# Fitting an antibody Fv to ferrous iron transport protein A

This site on ferrous iron transport protein A, from Flavobacteriaceae, asks a binder to handle two kinds of chemistry at once. Aromatic and aliphatic side chains from a helix, strands and a loop lie beside hydroxyls, amides and carboxylates. An antibody has to cover the greasy surface without stripping water from polar groups that it cannot pair.

Target sequence: MLLSALKKGEKSRIVSIDTNCTNEVYQRFLDLGFVPGALVELQNISPLGDPMAFMIHNTLISLRKIDADKIIVENGKEETSC

Starting Fv: VH: QVQLQESGPGLVKPSETLSLTCTVSGFSVSSYNLHWVRQAPGKGLEWLGVIRSDGTTNYNTPFTSRLTISVDTSKNQFSLKLSSVTAADTAVYYCARNYLATIAHWGQGTLVTVSS VL: EIVLTQSPDFQSVTPKEKVTITCRASQSVLYELHWYQQKPDQSPKLLIKHVSMLESGIPSRFSGSGSGTDFTLTINSLEAEDAATYYCQQNMGNIYTFGQGTKLEIK

All the structures here are computed models, and the outcomes are predictions drawn from them, with nothing measured. Numbering is sequential along each chain and follows no antibody scheme. Each mutant is compared with the working design, the best one up to that point.

## Light-chain E32→R

Consider arginine in place of light-chain E32, a CDR-L1 residue that lies against target T19 and Y26 and hydrogen-bonds to the latter. Relative to the starting Fv, predicted affinity is sharply lowered, and the substitution is set aside. The mutant cannot be placed reliably. In this background, arginine may give up the glutamate's hydrogen bond without adequate compensation.

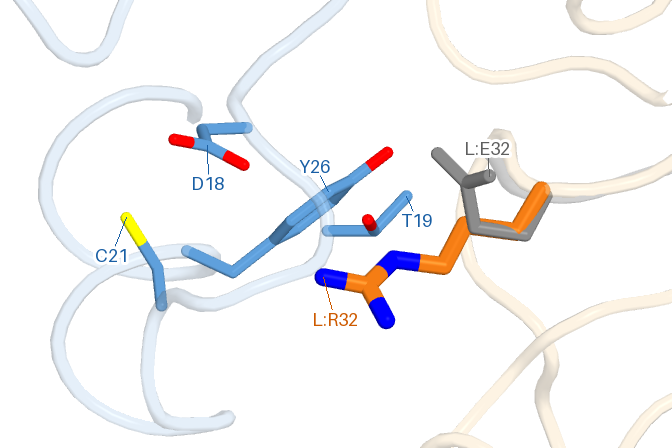
Light-chain E32→R near target D18, T19, C21 and Y26, with the old side chain gray, the new one orange and target residues blue. The close-ups each come from a single predicted structure, whose polar contacts are dashed; the text counts only contacts that most of the models share.

## Light-chain Y31→L

Light-chain Y31, also in CDR-L1, covers a nonpolar patch formed by target L30, V35 and P36. Should it become leucine, recognition is predicted to deteriorate, so tyrosine stays. The new contacts are uncertain, but leucine probably cannot cover the patch as a flat ring does.

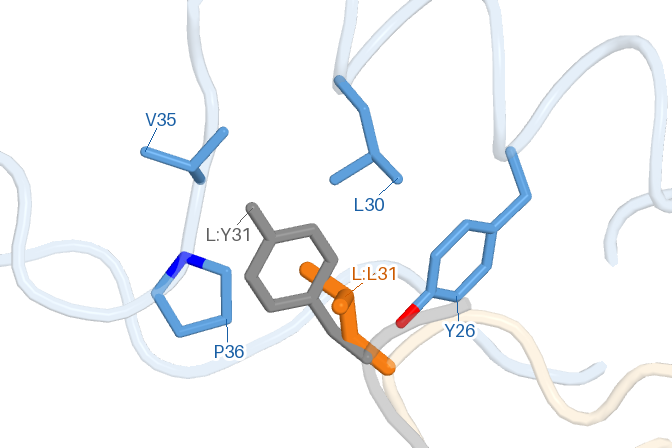
Light-chain Y31→L beside target Y26, L30, V35 and P36.

## Heavy-chain L100→I

In CDR-H3, heavy-chain L100 rests on the target strand residues V15 and I72. As a result of changing it to isoleucine, predicted affinity is neither appreciably gained nor lost. Isoleucine touches the same residues, suggesting that the position of the branch matters little. The working design keeps leucine.

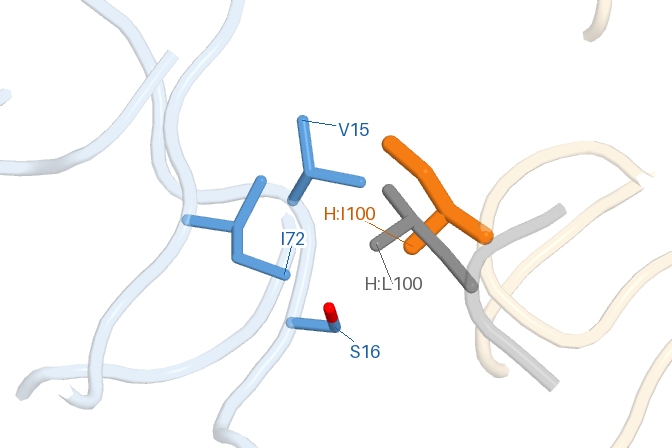
Heavy-chain L100→I beside target V15, S16 and I72.

## Light-chain M53→I

Light-chain M53, in CDR-L2, reaches across target I14, V15, P36, G37 and E74. If we introduce isoleucine, we see looser predicted binding, and methionine is retained. No dependable pose emerges, though a shorter, β-branched side chain would plausibly struggle to follow this surface.

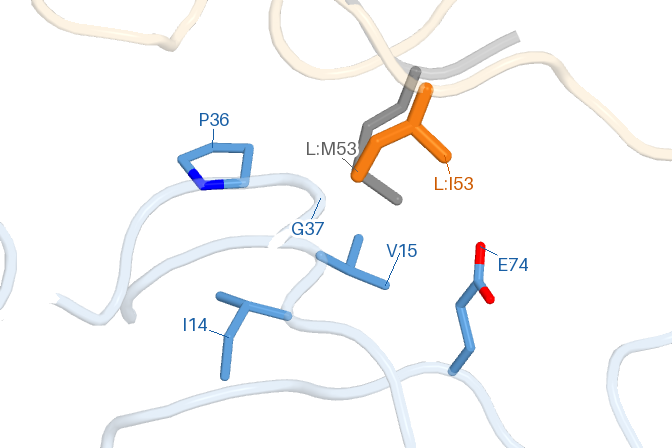
Light-chain M53→I among target I14, V15, P36, G37 and E74.

## Light-chain Y31→V

Here valine replaces the light-chain Y31 ring that sits over target L30, V35 and P36. Grafting it onto the working design loosens the predicted grip, and it is dropped. The geometry is unresolved, but as with leucine, hydrophobicity alone seems a poor substitute for tyrosine's reach and shape.

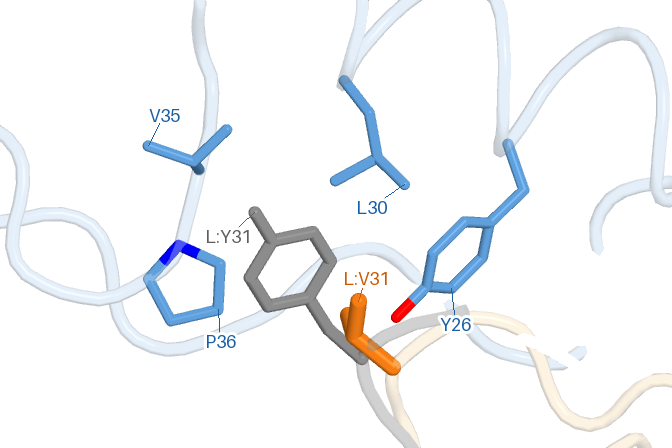
Light-chain Y31→V with target Y26, L30, V35 and P36.

## Light-chain L30→E

Consider glutamate at light-chain L30, which leans from CDR-L1 onto Y26 of the target helix. Computed affinity is greatly lowered, so leucine stays. There is no trustworthy pose to inspect, but pressing a carboxylate against an aromatic ring would probably carry a desolvation cost.

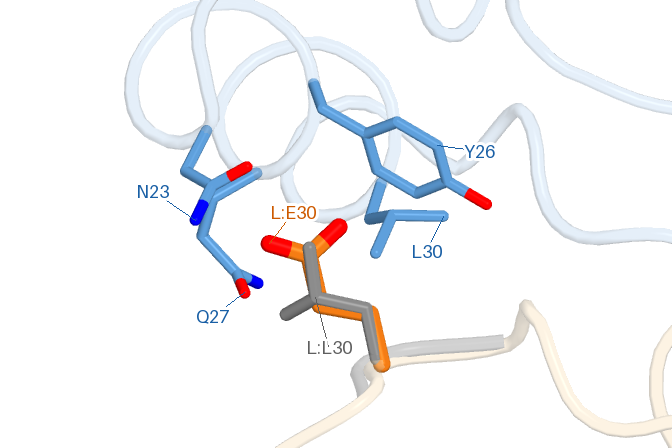
Light-chain L30→E, laid onto the working design's pose, near target N23, Y26, Q27 and L30.

## Light-chain L30→G

Glycine removes the side chain with which light-chain L30 meets target Y26. Should this substitution be made, recognition is expected to deteriorate, and it is not kept. The binding mode is again uncertain. Lost packing and a floppier loop could both contribute, and an absent side chain appears less harmful here than an acidic one.

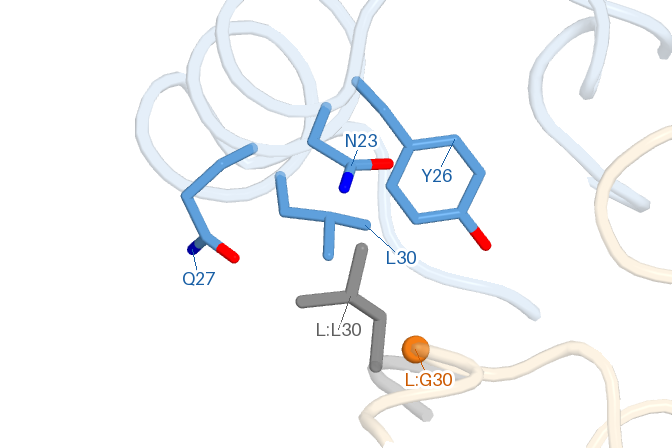
Light-chain L30→G near target N23, Y26, Q27 and L30.

## Light-chain Y31→W

Tryptophan puts a larger ring system where light-chain Y31 meets target L30, V35 and P36. As a result, a great deal of predicted affinity is lost, and tyrosine remains. The mutant has no well-defined placement, so it is only an inference that the indole is too bulky for the space.

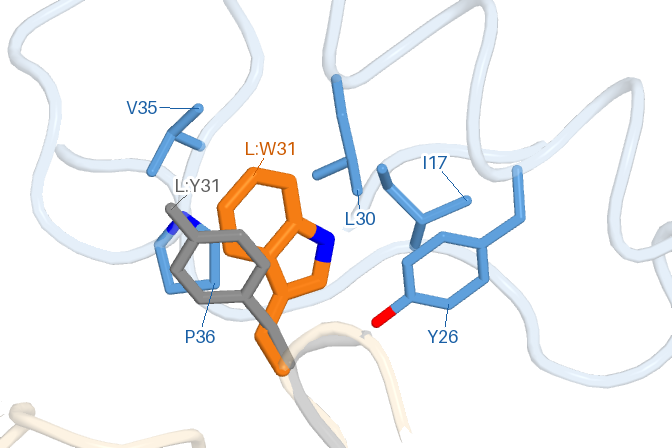
Light-chain Y31→W, laid onto the working design's pose, with target I17, Y26, L30, V35 and P36.

## Light-chain Y31→Q

Glutamine offers a flexible amide to target L30, V35 and P36 in place of the light-chain Y31 ring. If we introduce it, predicted binding is much looser, and the working design stands. Its contacts cannot be assigned with confidence, but it presumably both forfeits ring packing and brings a polar group onto a greasy patch.

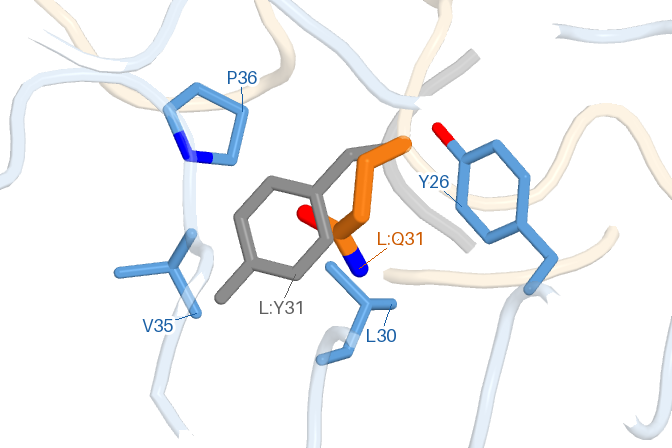
Light-chain Y31→Q beside target Y26, L30, V35 and P36.

## Heavy-chain L100→E

This substitution puts a charge where heavy-chain L100 touches target V15 and I72. Grafting it onto the working design greatly improves the predicted grip, and the mutant becomes the new working design.

The glutamate still touches target V15, exchanges I72 for E74 and hydrogen-bonds to the backbone of N75. Elsewhere, light-chain N94 gains hydrogen bonds to target T19 and N20, while light-chain M53 loses touch with target I14. The new polar contacts may outweigh the repulsion from nearby target E74, although the local contacts alone hardly explain so large a gain.

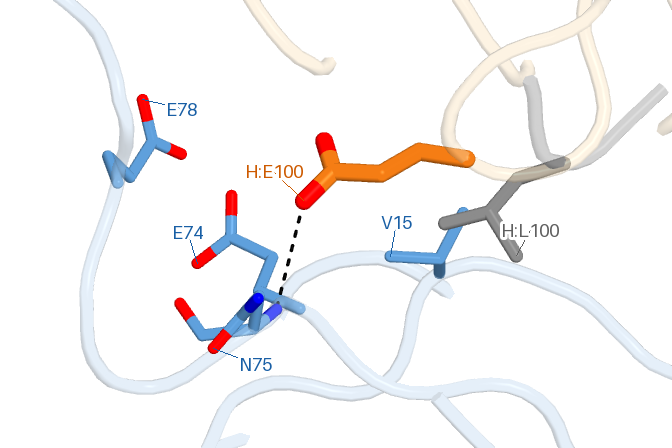
Heavy-chain L100→E, with the old binder laid onto the new pose, near target V15, E74, N75 and E78.

## Light-chain Y31→W alongside heavy-chain E100

In the new working design, light-chain Y31 lies on target L30 and P36. Consider tryptophan in this setting. Predicted affinity is again greatly lowered, and the substitution is discarded. The pose remains doubtful, but the same result in two backgrounds supports a limit on size or shape.

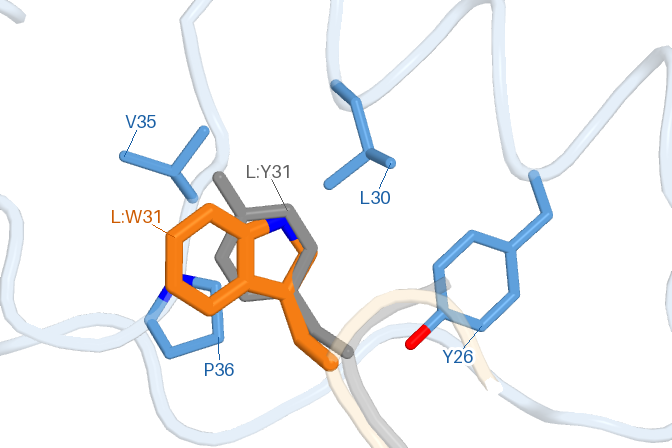
Light-chain Y31→W next to target Y26, L30, V35 and P36.

## Light-chain E32→R alongside heavy-chain E100

Light-chain E32 still contacts target T19 and hydrogen-bonds to target Y26. Should arginine replace it now, recognition is predicted to improve, and this substitution is carried forward with heavy-chain E100.

Arginine lies against target Y26, giving up the hydrogen bond and the T19 contact. The gains appear elsewhere: heavy-chain N33 hydrogen-bonds to target N20, the light-chain Y31 backbone bonds to target Y26, and light-chain L30 trades target N23 for target L30. Heavy-chain E100 also no longer sits near the like charge of target E74. The same substitution is strongly disfavored in the starting Fv, so its value depends on heavy-chain position 100, perhaps through the way the whole interface settles.

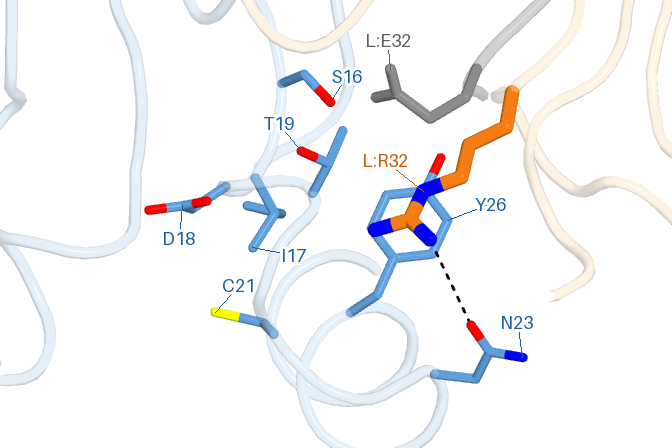
Light-chain E32→R among target S16, I17, D18, T19, N23 and Y26.

## Heavy-chain N98→E

Heavy-chain N98, in CDR-H3, only grazes target T19. As a result of changing it to glutamate, predicted affinity is gained, and the substitution joins the working design.

The glutamate both presses against T19 and hydrogen-bonds to it. Hydrogen bonds also appear from heavy-chain R52 to target N20 and from light-chain R32 to target S16. The longer side chain probably brings an acceptor within reach of the target loop, which may steady it for neighboring contacts.

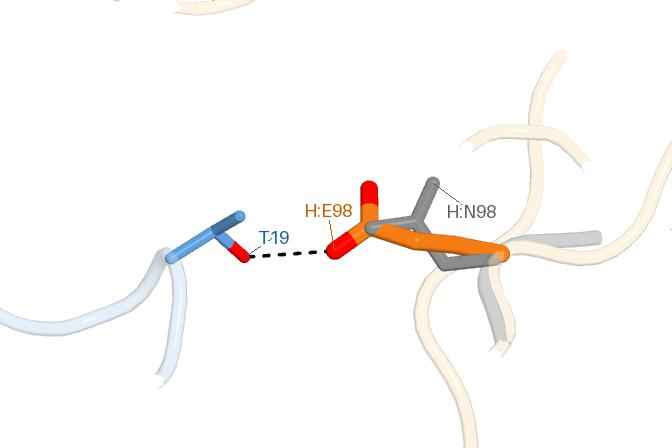
Heavy-chain N98→E beside target T19.

## Light-chain Y31→R

Light-chain Y31 now covers target L30, V35 and P36 while its backbone bonds to target Y26. If we introduce arginine, we see far looser predicted binding, so tyrosine is kept. The backbone bond survives, but only P36 of the patch is still touched, and light-chain R32 loses its bond to target S16. A slender, charged side chain apparently cannot replace the ring's nonpolar face.

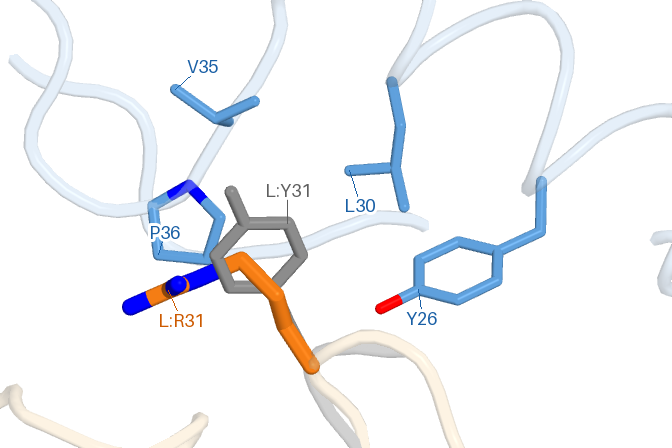
Light-chain Y31→R with target Y26, L30, V35 and P36.

## Light-chain M92→L

Light-chain M92, in CDR-L3, nestles against target N23 and Y26 and hydrogen-bonds to N23 through its own backbone. Grafting leucine here leaves the predicted grip essentially unchanged. All these contacts persist, suggesting that either nonpolar side chain will serve. Methionine stays.

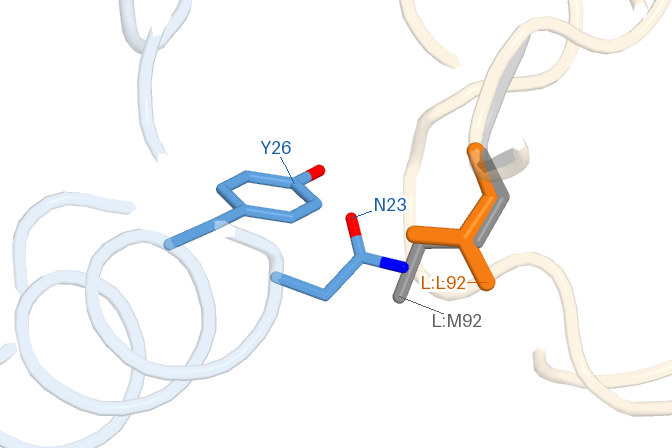
Light-chain M92→L beside target N23 and Y26.

## Light-chain R32→H

In the working design, light-chain R32 hydrogen-bonds to target S16 and the backbone of I17 and D18, and lies along T19 and Y26. Consider histidine in its place. Computed affinity is steeply lowered, and arginine is retained.

Histidine touches target T19 and bonds to Y26, but the pose shifts. Heavy-chain N33 and E98 lose their bonds to target T19, as does heavy-chain R52 to target N20. Light-chain K49 gains a salt bridge with target E74, while heavy-chain E100 bonds to the target N75 backbone and again approaches E74's negative charge. These gains seem a poor exchange for the network around the target loop, which histidine is probably too short to support.

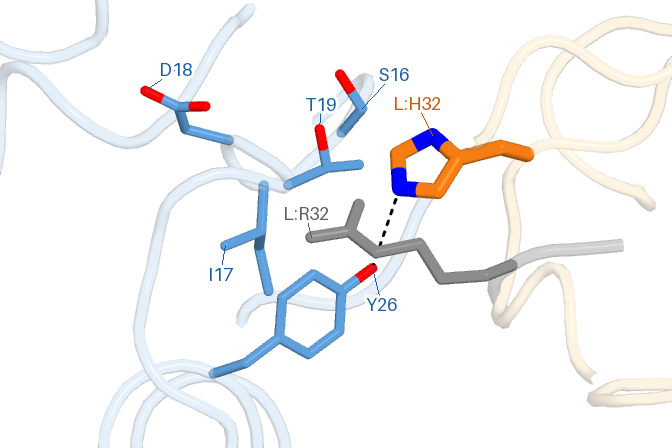
Light-chain R32→H among target S16, I17, D18, T19 and Y26.

## Light-chain R32→K

Lysine offers a different cationic group where light-chain R32 bonds to target S16 and the I17 and D18 backbone. Should this exchange be made, predicted recognition deteriorates, and arginine stays.

Lysine still lies on target Y26 but hydrogen-bonds to N23 instead. Heavy-chain R52 loses its bond to target N20, and target Y26 loses both the light-chain Y31 backbone bond and its contact with light-chain M92. Positive charge alone appears insufficient, and the guanidinium's spread of donors is probably what counts.

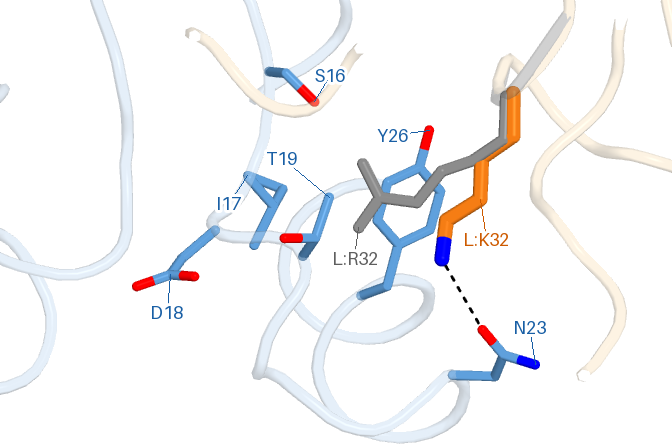
Light-chain R32→K among target S16, I17, D18, T19, N23 and Y26.

## Heavy-chain L100→E and N98→E with light-chain E32→R

The best design in the series carries these three substitutions. It is predicted to bind far better than the starting Fv, and its interface is modelled with confidence.

Final Fv: VH: QVQLQESGPGLVKPSETLSLTCTVSGFSVSSYNLHWVRQAPGKGLEWLGVIRSDGTTNYNTPFTSRLTISVDTSKNQFSLKLSSVTAADTAVYYCAREYEATIAHWGQGTLVTVSS VL: EIVLTQSPDFQSVTPKEKVTITCRASQSVLYRLHWYQQKPDQSPKLLIKHVSMLESGIPSRFSGSGSGTDFTLTINSLEAEDAATYYCQQNMGNIYTFGQGTKLEIK

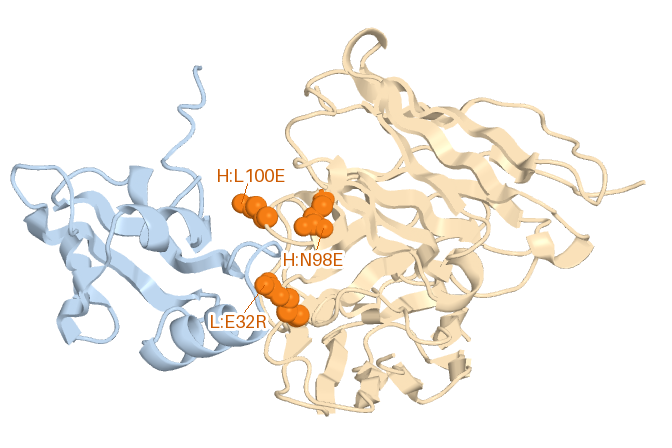
The final complex, with the target pale blue, the Fv pale orange and the side chains that differ from the start as orange spheres.

## What this target wants from a binder

On the nonpolar surface, the predictions favor closely fitted light-chain side chains: leucine at 30 against the target helix, tyrosine at 31 over target L30, V35 and P36, and methionine at 53 across target I14, V15, P36 and G37. Light-chain position 92 accepts methionine or leucine. Light-chain K49 and H50 also touch target V15, though neither is varied here.

Along target S16 to N20, they favor hydrogen-bonding partners with enough reach: arginine at light-chain 32 and glutamate at heavy-chain 98, supported by heavy-chain N33 and R52. Glutamate is preferred at heavy-chain 100, and the light-chain arginine is favored only once it is present, so a substitution rejected in one background can deserve another look.

The predictions argue against glutamate or glycine at light-chain 30, isoleucine at light-chain 53, and histidine or lysine in place of light-chain R32. Above all, they favor leaving light-chain Y31 alone, since every replacement tried, whether smaller, larger, polar or charged, weakens modelled binding.